Scientist: The surface this nanobody covers is a patch of beta strands and neighboring loops on small ribosomal subunit protein uS9. Numbering runs sequentially along each chain, without an antibody scheme.

The target is: MMDKAIFNGLGRRKTSVARVYIVSGNGKLTINDKIFASAEEYFKDRVRARHAFEPLVVTNNDGKLDVFVRVEGGGLSGQAGAVRLALARALIKMDTSFKPVLKSHGMLSRDPRMVERKKYGLRKARRAPQYSKR

The starting binder is: QVQLVESGGGLVQAGGSLRLSCAASGFDFEFNVMAWYRQAPGKQRELVAAILFTTLIDYADFVKGRFTISRGNAKNTVYLQMNSLSVEDTAVYYCATSNPTSLRSEPKYWGQGTQVTVSS

In silico complex, binder last:
């Protein structure tokens, strides 16, 4: 058995761009030519790291794939969002049955906060109105 | 201008070793599959080994642990260490590159080849 299919996806968040490659494996993580024991080692923050790699968790692929990331531009939070989108897109190429769960978790939107605000009018509630404007 | 330049071929006795090198330029070396193919007289060109990044590797079944593919990204070079050579390994060995959709993706560019001859 010699053929390992490799899937990739491109993601952007603000000025950050990420391309993610996935293949069957055992959880190896490579970012910008460096091997990392965890995403937190790169992202320097547990919340940011979890955000970036949540697509693996919701598709039950954590620990089952080797992930190779090229990411550049912006800050680490933007990069985490770019990786998240790129990874979600790569997973759909690997198996289209992941699309409903990824979509339902907002992982296929470039800016899920913007989509949520428009849908529910949360922009008004979030606009922390001045003390006298309510 | 993609260039792939193989070196390291030659004449070797059965049981011996050779190390092939392929210097690459003109493309994004890191994110392309690099591969070694071979073509023996009267046979079709066949995959020997393929690599993406430094650790995603595939070998043809006939290699049986005798060959090792590796890459040095700082030198834009891919290598094939060939040990325990037999007469059936006699062939022209080609370096090739392809898109990273599979380690067995159809190559887009080929080198000129380097002759490996194994004498009994």

Colleague: The structures and outcomes are all computed, so every verdict describes a predicted interface, with no experiment behind it.

Scientist: Does E30R, in CDR1, gain or lose affinity against the start?

Colleague: It loses predicted affinity. The binder's Glu30 forms a salt bridge with target Arg70, though it also lies near the negative Asp33. Arginine only grazes Arg70, so losing that attraction probably outweighs any relief near Asp33. The start remains the working design.

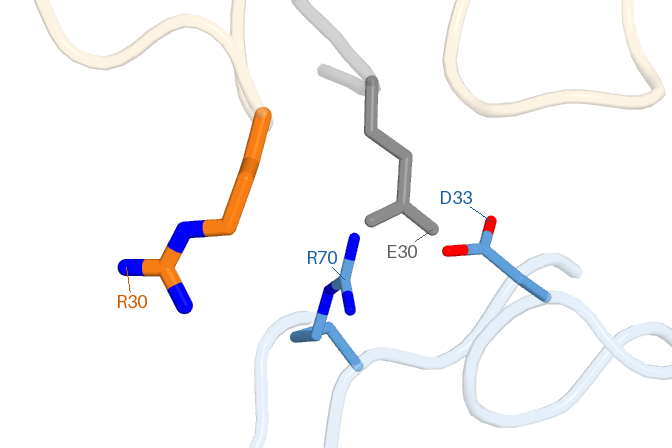
E30R near target Asp33 and Arg70, with the old side chain gray, the new one orange and target residues blue. Throughout, dashed lines are the polar contacts of just the one model drawn; a bond that most other predictions lack is treated as absent in the text.

Scientist: Does L52W, in CDR2, sacrifice binding strength?

Colleague: Yes, a great deal in the prediction. The binder's Leu52 rests against target Ile6, whereas the tryptophan mutant cannot be placed reliably. The double ring may be too bulky here.

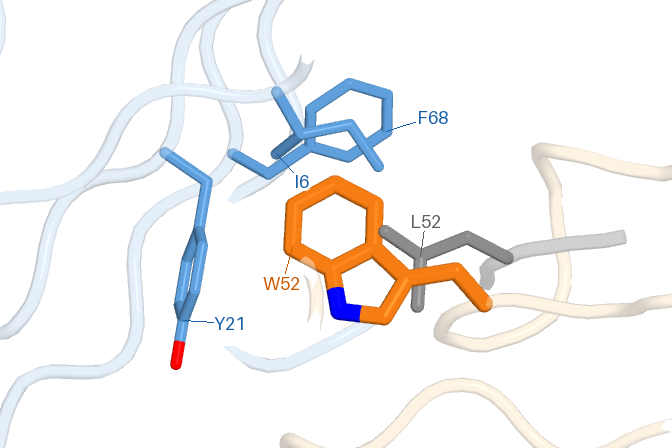
L52W beside target Ile6, Tyr21 and Phe68.

Scientist: Should T55G, in the same loop, be avoided?

Colleague: Yes, predicted binding drops sharply. The binder's Thr55 only brushes target Lys28 and Phe68, yet glycine leaves no dependable binding arrangement. Those faint contacts don't explain the loss; perhaps glycine makes the loop too flexible.

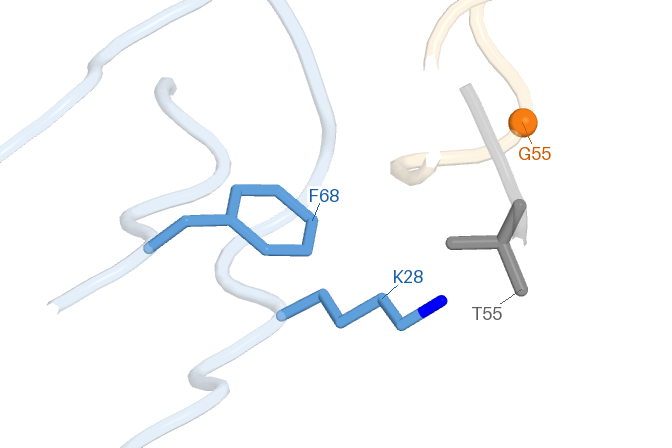
T55G beside target Lys28 and Phe68.

Scientist: Is F31N, in CDR1, better, worse or a tie?

Colleague: Better, as modelled. The binder's Phe31 lies against target Tyr21 and Arg70, while asparagine hydrogen-bonds to Arg70. Binder Phe53 now also packs against that arginine, and binder Glu30 trades its salt bridge for a backbone hydrogen bond to it. Binder Leu52 loses its packing with target Ile6. A smaller polar residue may let the loops settle around the arginine. F31N joins the working design.

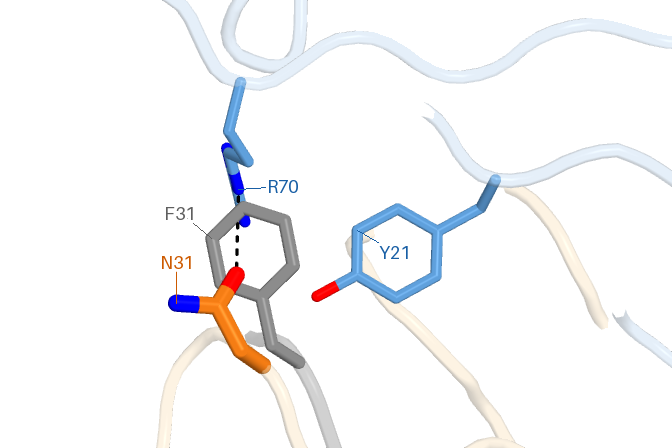
F31N beside target Tyr21 and Arg70.

Scientist: Can I add L52G without worrying about losing binding?

Colleague: No, binding is expected to fall steeply. The binder's Leu52 now only skims target Ile6, but the glycine mutant has no convincing placement. Since tryptophan also fares badly, a medium-sized side chain may be needed to support CDR2.

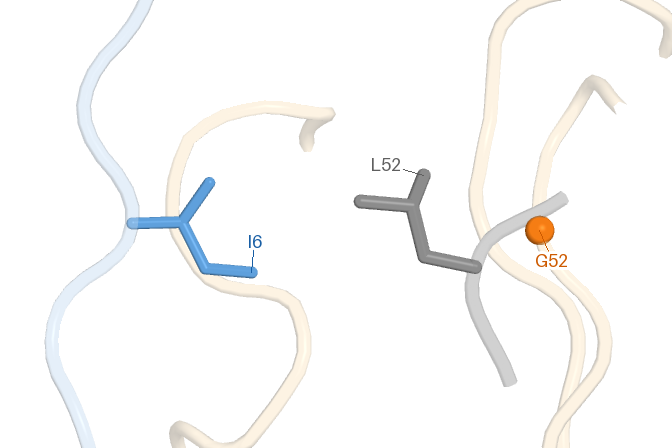
L52G beside target Ile6.

Scientist: Does R104Y, in CDR3, raise or lower affinity?

Colleague: It lowers predicted affinity. The binder's Arg104 lies against target Asp3, and tyrosine spreads across the target's Met1, Met2 and Asp3. The wider contact apparently cannot replace a positive charge beside an acidic residue.

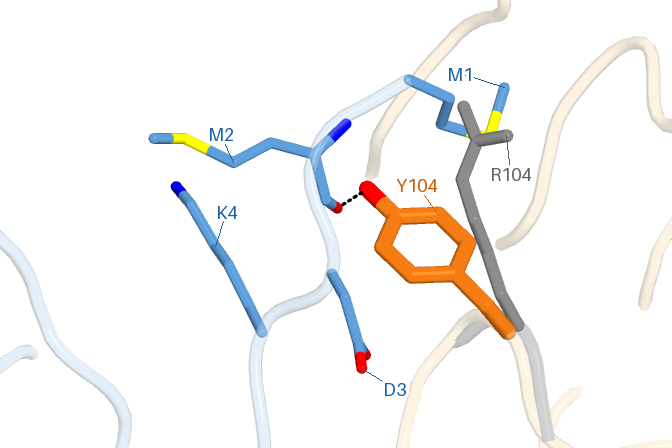
R104Y beside target Met1, Met2, Asp3 and Lys4.

Scientist: Does L56V, in CDR2, cost binding strength?

Colleague: Yes, the computed cost is large. The binder's Leu56 nestles against target Ile6 and Phe68; with valine, the binder's position becomes uncertain. Valine is also hydrophobic, but it is shorter and branches nearer the backbone, so it may fail to span those residues.

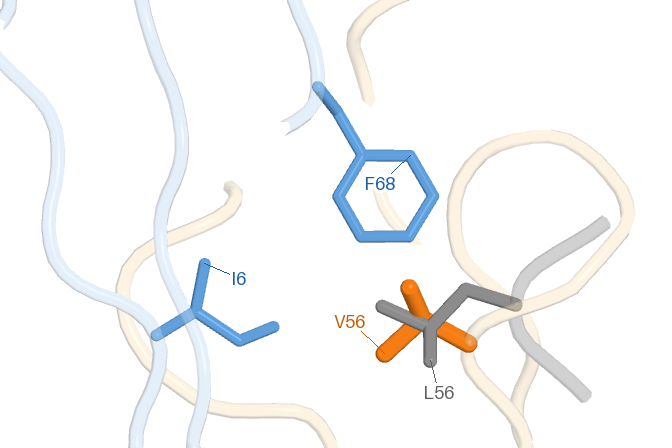
L56V beside target Ile6 and Phe68.

Scientist: Should I steer clear of S102V, in CDR3?

Colleague: Yes, modelled binding drops. The binder's Ser102 hydrogen-bonds to target Asp3. Valine has no hydroxyl and leans on target Ala5 instead, while binder Leu52 regains its packing with target Ile6. That nonpolar contact seems too little to repay the lost bond.

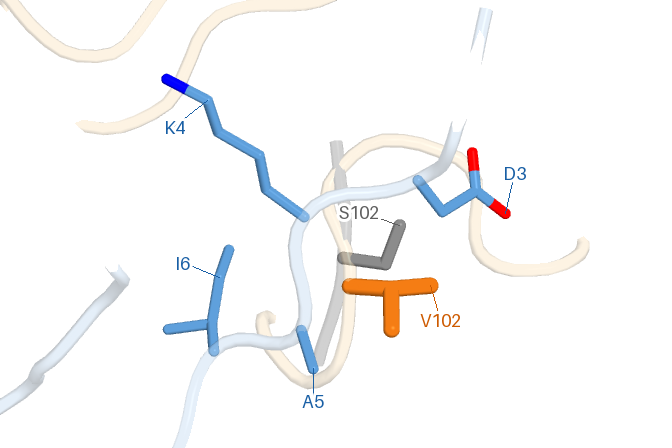
S102V beside target Asp3, Lys4, Ala5 and Ile6.

Scientist: How would you rate the neighboring mutation, L103F?

Colleague: Far worse, by prediction. The binder's Leu103 lightly touches target Asp3, Lys4 and Ile6, and phenylalanine presses against the latter two. Binder Leu52 gains packing with Ile6, but binder Leu56 loses it, and binder Glu30 loses its backbone hydrogen bond to target Arg70. The ring may make its own contacts at the expense of the overall fit.

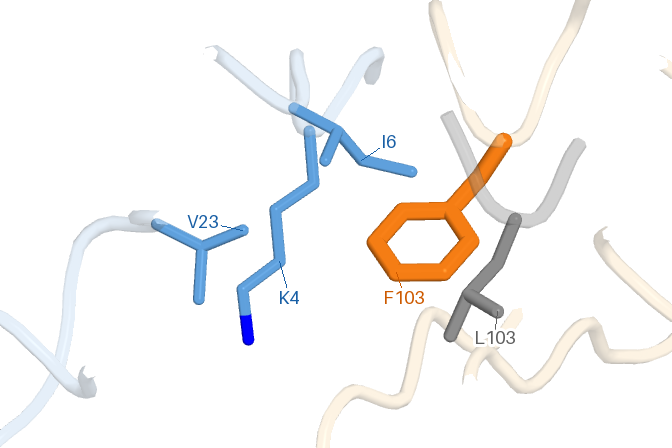
L103F beside target Lys4, Ile6 and Val23.

Scientist: Can I order T55L and expect to keep binding?

Colleague: No, predicted binding falls a long way. In the working design, Thr55 makes a backbone hydrogen bond to target Lys28 and touches target Ile35; leucine keeps only the Ile35 contact. Binder Glu30 swaps its backbone bond to target Arg70 for a salt bridge, and binder Asn31 moves its bond from Arg70 to target Tyr21. A purely hydrophobic side chain may seat this loop differently.

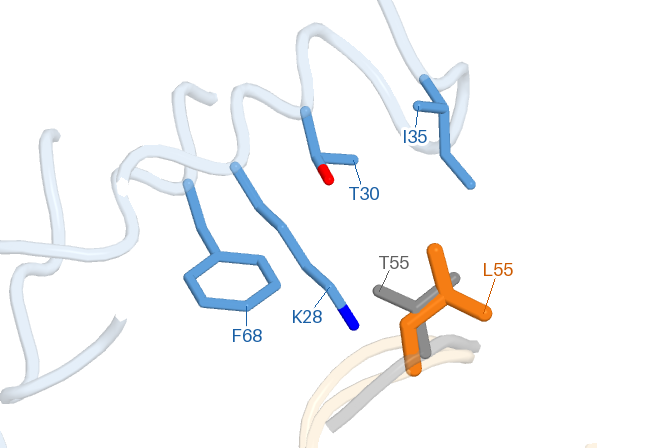
T55L beside target Lys28, Thr30, Ile35 and Phe68.

Scientist: Does the E30Q mutant gain or lose affinity?

Colleague: Neither; predicted affinity is about the same. Glutamine keeps the backbone hydrogen bond to target Arg70 and removes the like charge near target Asp33. With the salt bridge already absent, the negative charge seems dispensable. The working design keeps Glu30.

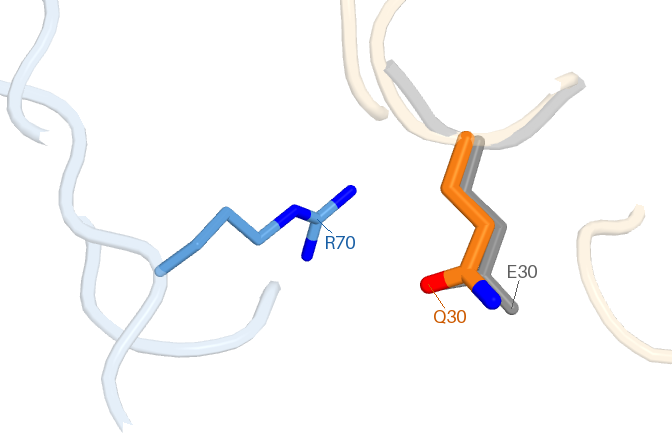
E30Q beside target Arg70.

Scientist: Does F53R, in CDR2, give up binding strength?

Colleague: Yes, the modelled loss is large. The binder's Phe53 sits against target Tyr21, Phe68 and Arg70. Arginine loses Phe68 and puts a positive charge beside Arg70, a likely source of repulsion. Binder Glu30 and Asn31 also lose their hydrogen bonds to Arg70, although Asn31 bonds to Tyr21 and binder Leu52 gains packing with target Ile6 and Tyr21.

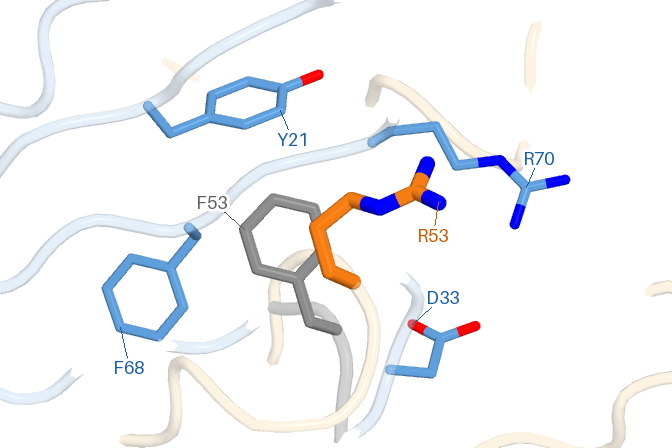
F53R beside target Tyr21, Asp33, Phe68 and Arg70.

Scientist: Is T101P, in CDR3, one to avoid?

Colleague: Yes, computed binding drops severely. The binder's Thr101 forms a backbone-to-backbone hydrogen bond with target Ile6, and the proline mutant yields no trustworthy complex. Proline lacks an amide hydrogen and restricts backbone shape, either of which could disrupt that pairing.

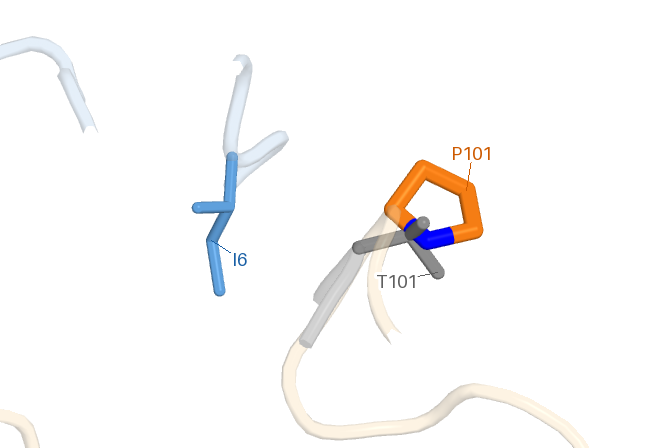
T101P beside target Ile6.

Scientist: And T54N, in CDR2: better, worse or a tie?

Colleague: A predicted tie. Threonine and asparagine both make only glancing contact with target Asp33, so exchanging these small polar residues probably changes little. The working design keeps Thr54.

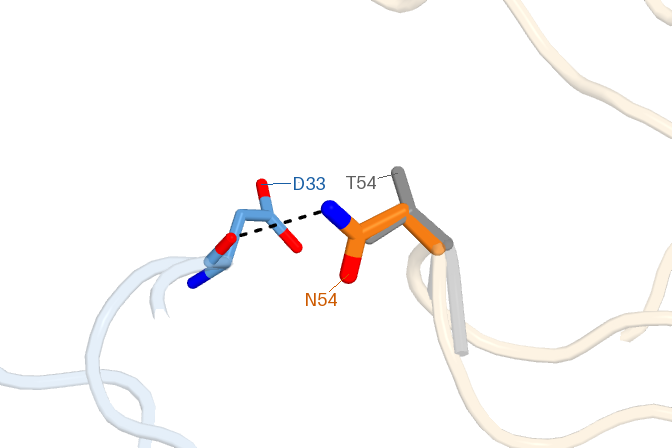
T54N beside target Asp33.

Scientist: Can I use S102M without losing binding?

Colleague: No, binding is expected to drop. Methionine lies against target Asp3 and Ala5 but gives up serine's hydrogen bond to Asp3. Together with the valine mutant, this suggests that the bond matters more here than added packing.

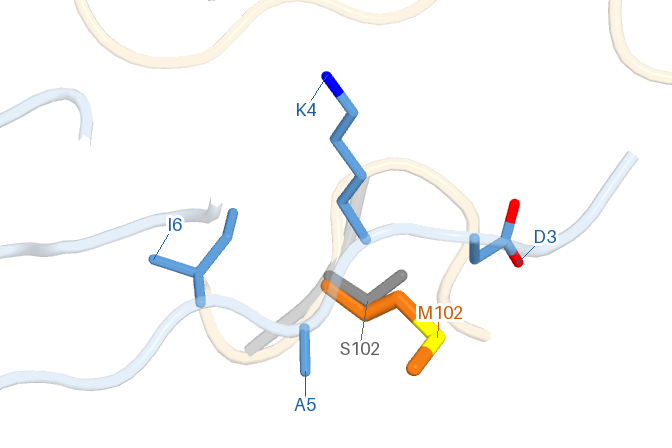
S102M beside target Asp3, Lys4, Ala5 and Ile6.

Scientist: Which way does affinity go with F53M?

Colleague: Predicted affinity rises. Like phenylalanine, methionine touches target Tyr21, Phe68 and Arg70. Binder Leu52 gains packing with target Ile6 and Tyr21, and binder Asn31 bonds to Tyr21, while Asn31 and binder Glu30 lose their bonds to Arg70. The same shifts accompany F53R, so they cannot explain the gain alone. More likely, a flexible, uncharged chain fits this patch while keeping contact with Phe68. F53M joins the working design.

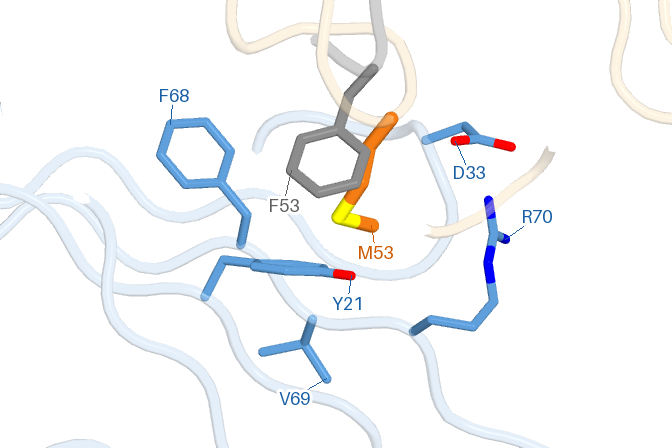
F53M beside target Tyr21, Asp33, Phe68, Val69 and Arg70.

Scientist: Does T55Q sacrifice binding strength?

Colleague: No, predicted strength is roughly preserved. The binder's Thr55 now both hydrogen-bonds to and rests against target Thr30, alongside its backbone bond to target Lys28. Glutamine keeps the Lys28 bond, loses the Thr30 bond, and lies against the target's Thr30, Ile35 and Phe68. Binder Asn31 gains bonds to target Arg19 and Arg70, while binder Leu56 loses its packing with target Ile6. These changes seem to cancel, and Thr55 stays.

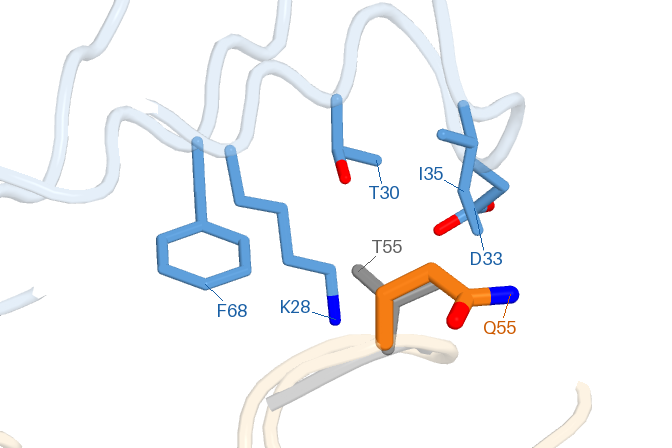
T55Q beside target Lys28, Thr30, Asp33, Ile35 and Phe68.

Scientist: Which design comes out best overall?

Colleague: The one carrying F31N and F53M. It is predicted to be far better than the start, and its interface is modelled with confidence.

Its sequence is: QVQLVESGGGLVQAGGSLRLSCAASGFDFENNVMAWYRQAPGKQRELVAAILMTTLIDYADFVKGRFTISRGNAKNTVYLQMNSLSVEDTAVYYCATSNPTSLRSEPKYWGQGTQVTVSS

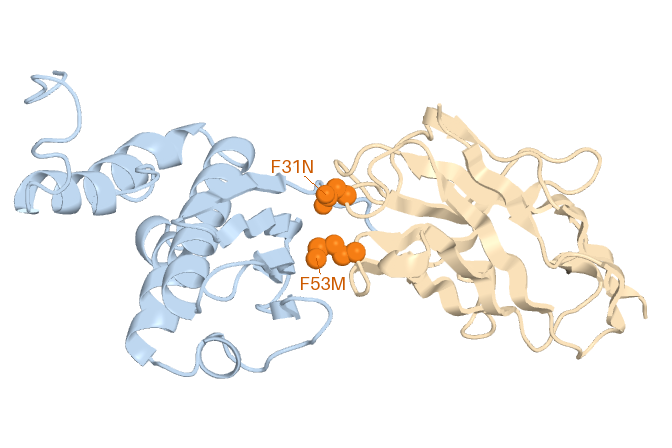
The whole final complex, with the target pale blue, the binder pale orange and the side chains changed by F31N and F53M as orange spheres.

Scientist: So what does this target want from a binder?

Colleague: The predictions favor medium-sized hydrophobic side chains in CDR2, with the binder's Leu52, Met53 and Leu56 covering target Ile6, Tyr21, Phe68 and Arg70. Size appears to matter: avoid glycine or tryptophan at binder position 52 and valine at 56. Also avoid arginine at 30 or 53, both near target Arg70.

Around that center, they favor polar partners. Binder Asn31 bonds to target Tyr21, and binder Thr55 to target Lys28 and Thr30. Position 55 tolerates glutamine, but glycine and leucine fare badly, each on a different working design. Glutamine at 30 and asparagine at 54 are neutral before F53M is added.

In CDR3, they favor keeping binder Thr101's backbone paired with target Ile6, and placing the binder's Ser102 hydroxyl and Arg104 charge beside target Asp3. Avoid proline at 101, hydrophobic replacements at 102, phenylalanine at 103 and tyrosine at 104. Along this stretch, extra packing does not appear to repay the contacts it displaces.